Engineer: A proline in a short helix marks this site, with an exposed strand on one side and a loop on the other. The target is ADP-ribose pyrophosphatase from Halobacteria, possibly just one domain of it, and the binder is a 66-residue minibinder.

Target sequence: MTLTETSRERVDDWLADFSQRYESFERVGVRWELPPDRYDADRQRIAAGENGGAGVHLRNDEGSVLLVRDEGADGWTDPGGKREKGESFEAAARRETREETGVACALTGLLEVHVLEIVDETDPARPTLYSLIAIFAGEPVADDPAPRPAEGETAAVDWFDASPETVGYPEVATRPYPNPA

Starting design: MKIKNKKIKIILFDEKNKPVLEAPNVSVEKVKKLKPPPVYREKDGITILIYYIKDFTEEQIKKLEE

The two are predicted to dock like this:
Amino acid sequence: MTLTETSRERVDDWLADFSQRYESFERVGVRWELPPDRYDADRQRIAAGENGGAGVHLRNDEGSVLLVRDEGADGWTDPGGKREKGESFEAAARRETREETGVACALTGLLEVHVLEIVDETDPARPTLYSLIAIFAGEPVADDPAPRPAEGETAAVDWFDASPETVGYPEVATRPYPNPA
Amino acid sequence: MKIKNKKIKIILFDEKNKPVLEAPNVSVEKVKKLKPPPVYREKDGITILIYYIKDFTEEQIKKLEE
């Protein structure tokens, strides 16, 4: 089987599993047209059996959303990151949130599943790669969470009652906030 | 990409990933002339296609609004 076929089959299996375990979620199609070096990195990771990522739309009692801004980035994003080998998407979401912000979260549902179509922007003959990012809904475990940025990795962490002016990808701006702009 | 719903909305985003223009009723014929969108979703019987405004000329924007 080609890497296109195996990566697509894995995504399809994950979608089927999510559909069995969650009553509903939004499906978002995302196309990444990458420079060859970024495409190569993703191809190597996927060929090694590492695929996917997870994040959390984390809301406190006021409905404010916990977002991070990575070092070197302009935009705010949900806490999250790459899934590790043998790790569930749920475990990845919780682990990355704790690592990036210090906040332990409980997942309350699956909000969105992003199905990624990854292509080399310079060479359409190279195989299309498929991946998946799961975005969960969640809430802090503690009554009075005290978020902090991960030293050397995260530049800032904060609560937002409305979408920030600059976000890392469009869906960050379109998810629910208590004070929509 | 296969369009599931005949009702098509296009949203253009700026470089800060914020929506700046909405075209709520775009024909399938117009969509077929566009490059694949960087983001799409199906919601409430509507296909939503998301593009960046920097990738559109002023004439292309006018055609979306027609």
């Amino acid at each position: 089987m080609t890497l296109t076929e195996t990566s697509r089959e894995r995504v399809d299996d994950w979608l089927a599993d999510f559909s069995q375990r969650y009553e509903s979620f939004e499906r978002v199609g995302v196309r990444w047209e990458l420079p060859p070096d970024r495409y190569d990195a993703d191809r190597q990771r996927i060929a090694a059996g590492e695929n996917g990522g997870a994040g959390v739309h984390l809301r406190n009692d006021e409905g404010s959303v916990l977002l991070v801004r990575d070092e070197g980035a302009d935009g705010w994003t949900d806490p999250g990151g790459k899934r590790e080998k043998g790790e569930s998407f749920e475990a990845a979401a919780r682990r990355e949130t704790r690592e990036e912000t210090g906040v332990a979260c409980a997942l309350t549902g699956l909000l969105e599943v992003h199905v990624l179509e990854i292509v080399d922007e310079t060479d359409p003959a190279r195989p299309t790669l498929y991946s998946l990012i799961a975005i969960f809904a969640g809430e802090p475990v503690a009554d009075d969470p005290a978020p902090r940025p991960a030293e050397g990795e995260t530049a800032a962490v904060d609560w937002f009652d409305a979408s920030p002016e600059t976000v890392g990808y469009p869906e960050v701006a379109t998810r629910p906030y208590p004070n929509p702009a | 990409m296969k369009i599931k719903n005949k009702k098509i909305k296009i949203i253009l985003f700026d470089e800060k990933n914020k929506p700046v223009l909405e075209a709520p009723n775009v024909s399938v014929e117009k969509v077929k002339k566009l490059k694949p969108p960087p983001v799409y979703r199906e919601k409430d019987g509507i296909t939503i296609l998301i593009y960046y405004i920097k990738d559109f000329t002023e004439e292309q924007i006018k055609k979306l609004e027609e």

How do they meet?

Analyst: Everything said here about binding comes from computed structures and outcomes, with nothing measured. The binder's third strand pairs with target Gly29 and Arg31, while its Arg41 and Lys43 form salt bridges to target Glu26. Binder Phe13 rests against that proline, Pro170, and binder residues 16 to 18 follow the target loop from Pro164 to Tyr169.

Engineer: The first candidate is p.Glu66Gln, at the binder's C-terminus. What happens?

Analyst: The calculation is indifferent, so the starting design remains the best so far. Neither residue makes lasting contact with the target, which probably explains why removing the charge matters little.

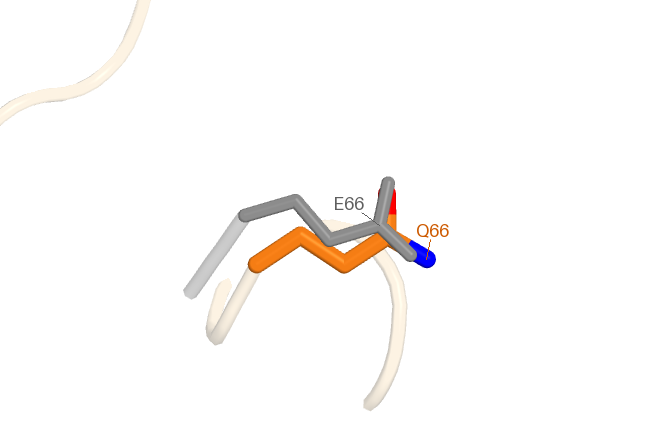
The p.Glu66Gln replacement, with no target residue close enough to draw; close-ups show old side chains gray, new ones orange and target residues blue. Throughout, dashed lines are the polar contacts of just the one model drawn; the discussion ignores those that don't recur across predictions.

Engineer: What about p.Pro36Tyr/p.Pro38Ile, in the binder's third strand and the loop before it?

Analyst: The pair is strongly disfavored by the calculation and is dropped. Pro36 lies against target Arg31, and Pro38 hydrogen-bonds to it through the backbone. With both replaced, the binder cannot be placed reliably, so there are no new contacts to interpret or to single out either change.

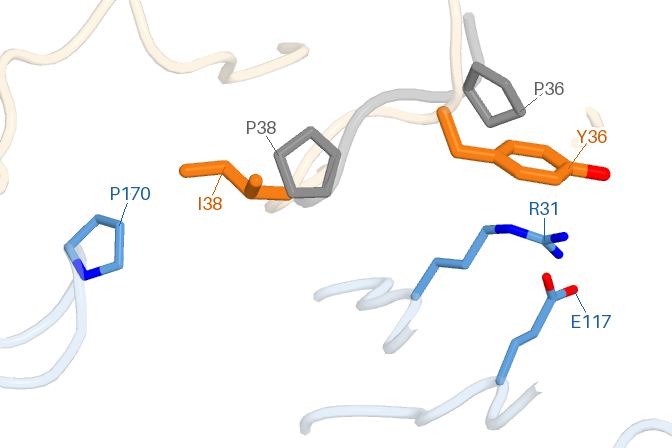
The p.Pro36Tyr/p.Pro38Ile replacements with target Arg31, Glu117 and Pro170.

Engineer: And p.Pro38Ile alone?

Analyst: That is favored and becomes the best design so far. Ile38 keeps the backbone bond to target Arg31. Binder Val39 now touches Glu171, and Arg41 hydrogen-bonds to Thr174. In the binder's loop, the salt bridge to Glu165 passes from Lys16 to Lys18, and their bonds to the target backbone disappear. Isoleucine suits strands better than proline does, so a more regular strand is a plausible reason.

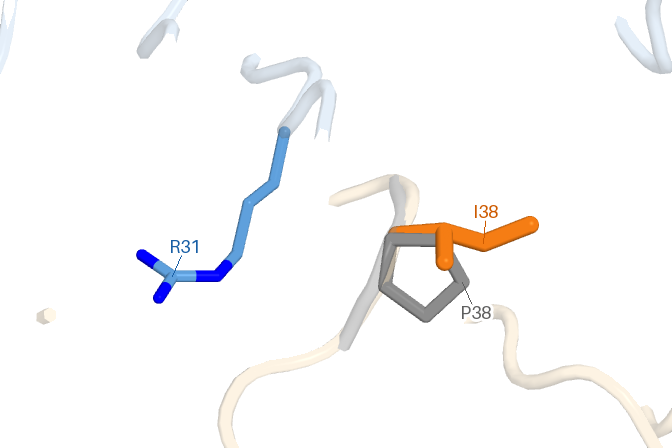
The p.Pro38Ile replacement beside target Arg31.

Engineer: How does p.Tyr40Phe fare, further along that strand?

Analyst: It comes out level, and Tyr40 stays. Both residues bond to target Gly29 through the backbone, and binder Arg41 picks up contact with Val28. The tyrosine hydroxyl seems dispensable.

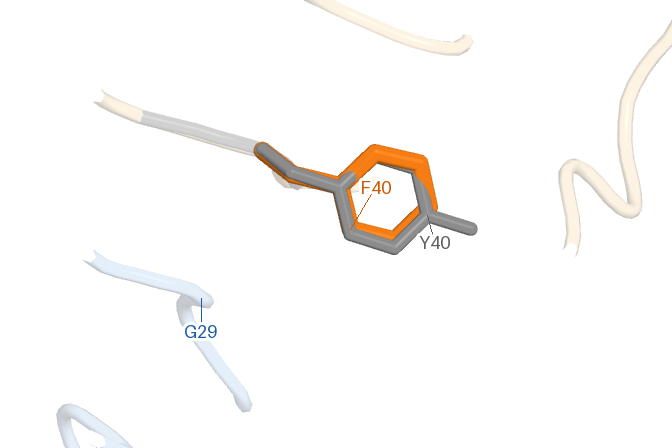
The p.Tyr40Phe replacement beside target Gly29.

Engineer: What about its neighbor, with p.Arg41Ile?

Analyst: The calculation disfavors it, so Arg41 stays. Arginine makes a salt bridge to target Glu26 and a hydrogen bond to Thr174, whereas isoleucine only leans against Val28. New contacts from binder Val39 to Pro170 and Lys43 to Glu26 do not compensate. A short, branched hydrocarbon probably lacks the reach for this spot.

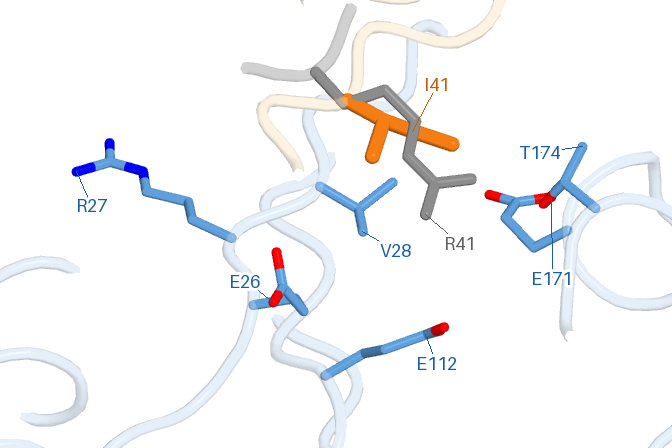
The p.Arg41Ile replacement with target Glu26, Val28, Glu112, Glu171 and Thr174.

Engineer: What comes of p.Asn17Val/p.Arg41Met, changing the binder's loop and strand together?

Analyst: It is neither favored nor disfavored, and is not kept. Val17 gives up asparagine's hydrogen bonds to the backbone of target Val167 and Gly168, but nestles against Val167, Tyr169 and Pro170. Met41 loses the Glu26 salt bridge yet touches Val28 and still reaches Thr174. Binder Lys43 gains a bond to the Thr174 backbone, while Lys18 loses its Glu165 salt bridge. Nonpolar contact may be standing in for polar bonds, though one replacement could be masking the other.

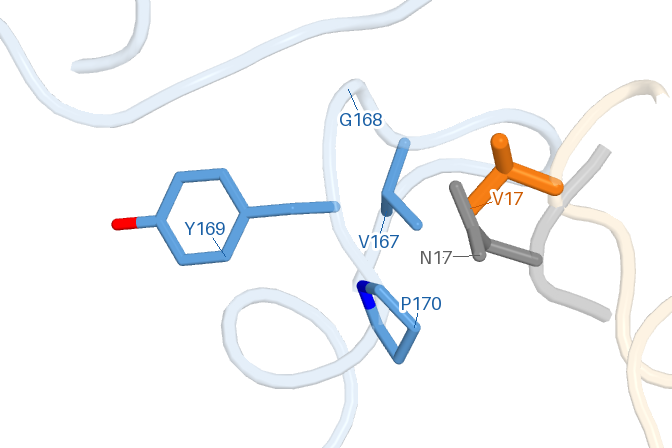
The p.Asn17Val replacement with target Val167, Gly168, Tyr169 and Pro170.

Engineer: Back in the third strand, what does p.Val39Ser do?

Analyst: The calculation favors it, making this the best design so far. Valine merely touches target Glu171, while serine hydrogen-bonds to it and sits against Val30. A small hydroxyl is likely a better neighbor for a carboxylate. Binder Lys16 also regains its backbone bond to Val167, Tyr40 settles against Gly29, and Arg41 trades its Thr174 bond for contact with Val28.

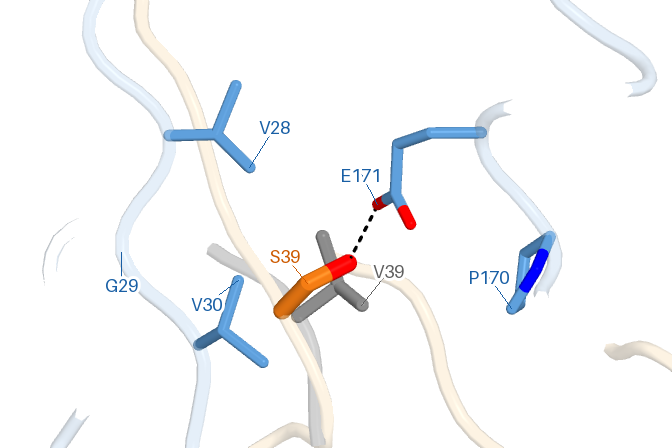
The p.Val39Ser replacement with target Val28, Gly29, Val30, Pro170 and Glu171.

Engineer: What if p.Pro36Tyr is added to that design?

Analyst: The result is neutral, and Pro36 stays. Tyrosine keeps the contact with target Arg31 and adds a hydrogen bond to Glu117, without predicted benefit. Since Tyr36 is tolerated beside Ile38 here, the contacts leave that pair's earlier result, with Val39 present, unexplained.

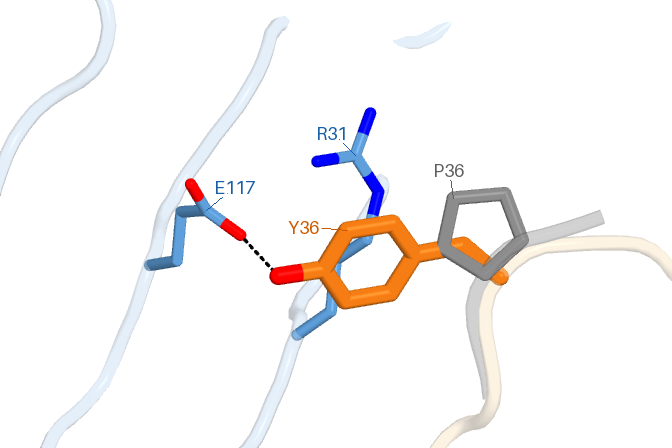
The p.Pro36Tyr replacement with target Arg31 and Glu117.

Engineer: How about p.Phe13Ser/p.Asn17Arg, in the binder's first strand and the following loop?

Analyst: That candidate is heavily disfavored and set aside. Ser13 loses phenylalanine's contact with target Pro170. Arg17 keeps the bonds to the Val167 and Gly168 backbone but no longer touches Tyr169 or Pro170. Elsewhere, binder Arg41 swaps a salt bridge with Glu112 for one with Glu171. Uncovering Pro170 is a likely cost, though I cannot divide it between the replacements.

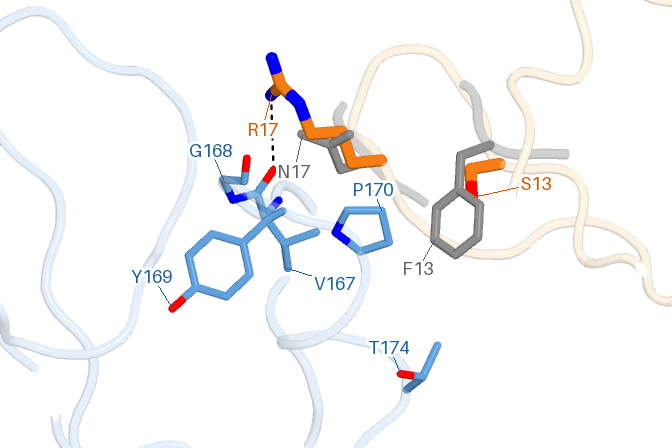
The p.Phe13Ser/p.Asn17Arg replacements with target Val167, Gly168, Tyr169, Pro170 and Thr174.

Engineer: And p.Phe13Leu?

Analyst: The calculation has no preference, so Phe13 remains. Leucine still covers target Pro170, suggesting that a sizable nonpolar group can serve without being aromatic. Binder Lys18 gains bonds to the backbone of Pro164 and Glu165, while Asn17 leaves Pro170, Ser39 loses its Glu171 bond and Arg41 its Glu112 salt bridge.

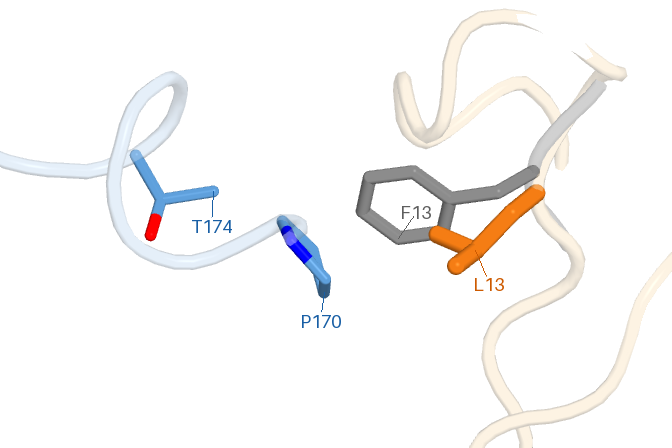
The p.Phe13Leu replacement with target Pro170 and Thr174.

Engineer: Where does p.Arg41Leu land?

Analyst: It is disfavored by the calculation and is not adopted. Arg41 now runs past target Val28 to form salt bridges with Glu26 and Glu112, and leucine keeps only the Val28 contact. Like isoleucine, it seems to offer too little reach. Methionine, which extends to Thr174, suggests that length matters alongside charge, although that candidate also carries Val17.

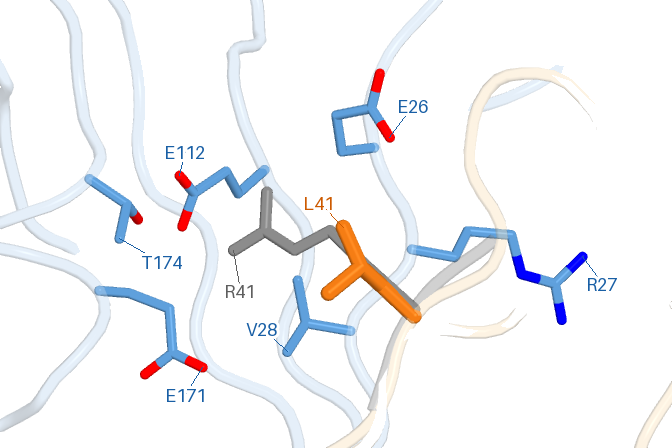
The p.Arg41Leu replacement with target Glu26, Val28, Glu112, Glu171 and Thr174.

Engineer: What about p.Lys35His, in the loop before the binder's third strand?

Analyst: It makes no real difference to the calculation, and Lys35 stays. Neither lysine nor histidine engages the target persistently.

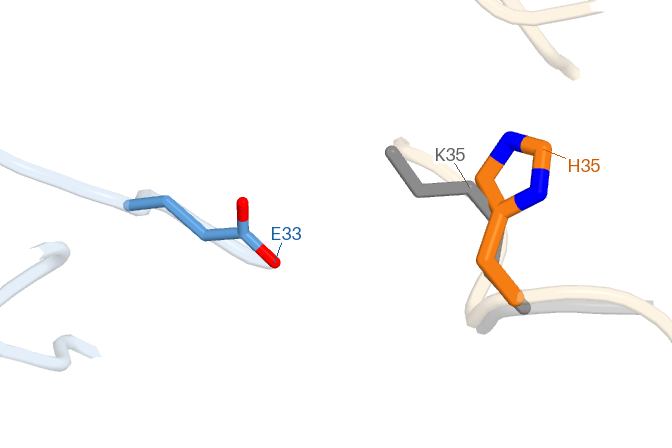
The p.Lys35His replacement near target Glu33.

Engineer: And p.Lys35Ala?

Analyst: That is also a tie and is not kept. Alanine makes no lasting contact either. Target Glu33 is nearby, but proximity to an acid apparently does not make this lysine useful.

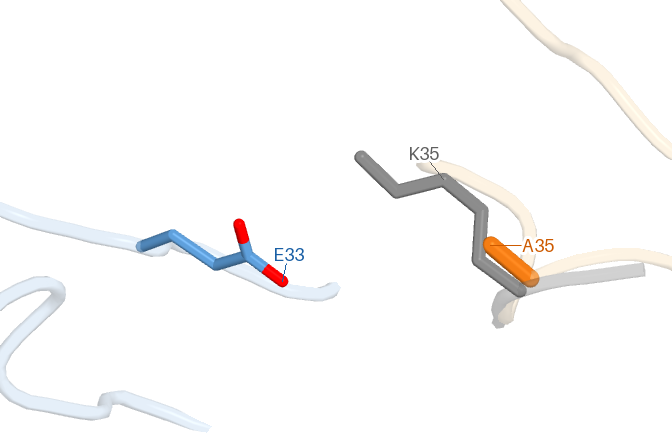
The p.Lys35Ala replacement near target Glu33.

Engineer: How does p.Lys16His/p.Ile50Ala do, in the binder's loop and fourth strand?

Analyst: This pair is favored by the calculation and becomes the best design so far. His16 retains lysine's contact with target Thr166 and backbone bond to Val167, and adds a hydrogen bond to Thr166. Ala50 gives up isoleucine's contact with Pro170, while binder Phe13 now reaches Thr174 too. The new bond may help, or the smaller residue may let the helix sit closer; neither replacement is isolated.

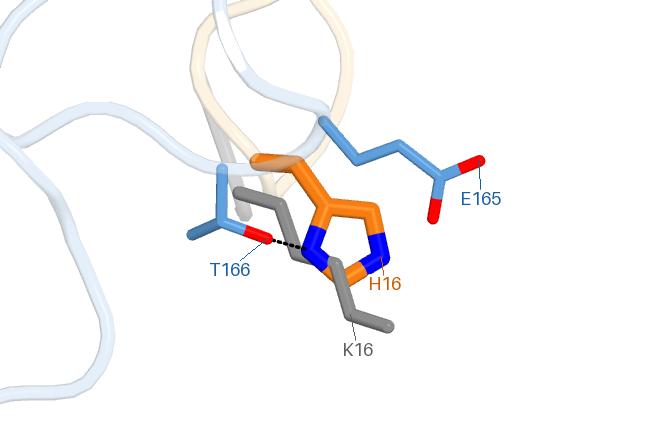
The p.Lys16His replacement with target Glu165 and Thr166.

Engineer: What follows from p.Phe13Val?

Analyst: The calculation disfavors it, and Phe13 is retained. Valine touches target Pro170 but falls short of Thr174. Binder Arg41 gains a bond to Thr174 and fits less snugly against Glu26. With leucine tolerated earlier, valine is probably too small to fill the space against the helix.

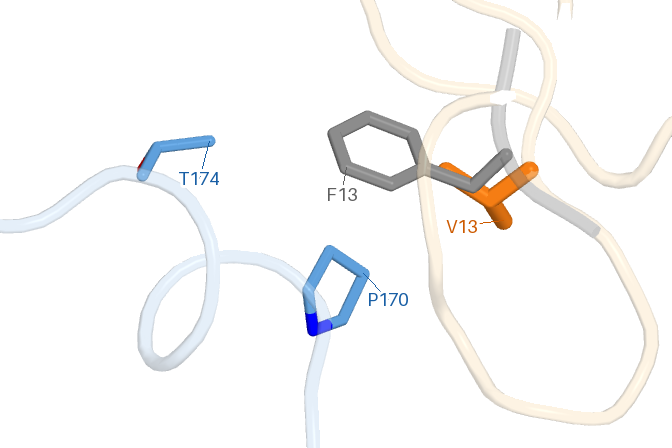
The p.Phe13Val replacement with target Pro170 and Thr174.

Engineer: Now that His16 and Ala50 are present, what does p.Pro36Tyr give?

Analyst: Another even result, so Pro36 remains. Tyrosine again lies against target Arg31 and bonds to Glu117. An extra hydrogen bond at the interface's edge may simply replace one made with water.

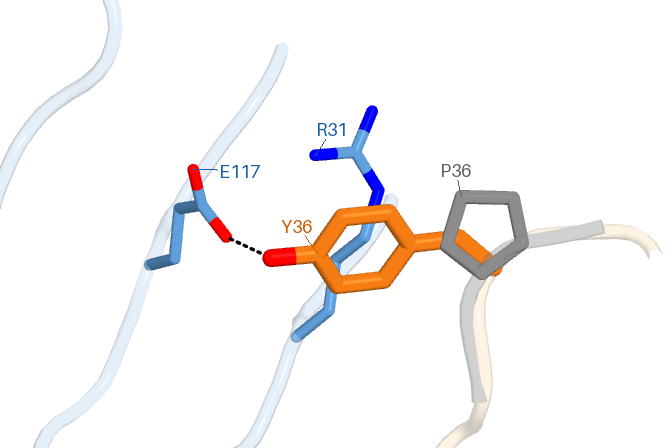
The p.Pro36Tyr replacement beside target Arg31 and Glu117.

Engineer: And p.His16Lys/p.Ile38Pro, restoring those starting residues?

Analyst: It is strongly disfavored, and both reversions are dropped. Lys16 forms a salt bridge to target Glu165 but loses the Thr166 hydrogen bond, and binder Phe13 leaves Thr174. Pro38 keeps the backbone bond to Arg31. The result fits the earlier preference for Ile38, but cannot show how much His16 contributes.

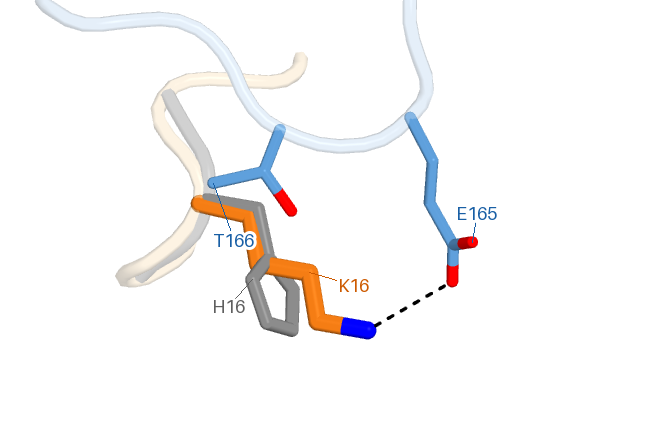
The p.His16Lys replacement with target Glu165 and Thr166.

Engineer: Which design is best overall?

Analyst: The one carrying p.Lys16His/p.Pro38Ile/p.Val39Ser/p.Ile50Ala. The calculation strongly favors it over the start and predicts its interface with confidence.

Final design: MKIKNKKIKIILFDEHNKPVLEAPNVSVEKVKKLKPPISYREKDGITILAYYIKDFTEEQIKKLEE

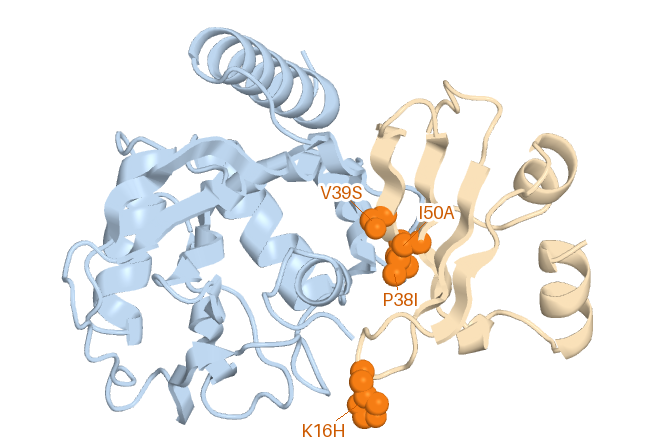
The final complex, with the target pale blue, the binder pale orange and side chains that differ from the start as orange spheres.

Engineer: So what does this target want from a binder?

Analyst: The predictions favor a strand that pairs with target Gly29 and Arg31 through the backbone of binder positions 40 and 38, with isoleucine preferred to proline at 38. Position 39 suits a small hydroxyl facing Glu171, and 40 accepts tyrosine or phenylalanine. Position 41 suits a long side chain, with arginine reaching Glu26 and Glu112 and Lys43 also meeting Glu26.

Against target Pro170 and Thr174, they favor a large nonpolar residue at binder position 13. Along the target loop, Asn17 bonds to the backbone while touching Tyr169 and Pro170, and Lys18 bonds to the backbone of Pro164. His16, beside Thr166, is favored together with Ala50.

The replacements tried at binder positions 35, 36 and 66 bring no predicted gain. The predictions argue against proline at 38, isoleucine or leucine at 41, valine at 13, and combinations such as Ser13 with Arg17 that leave the target's Pro170 less covered.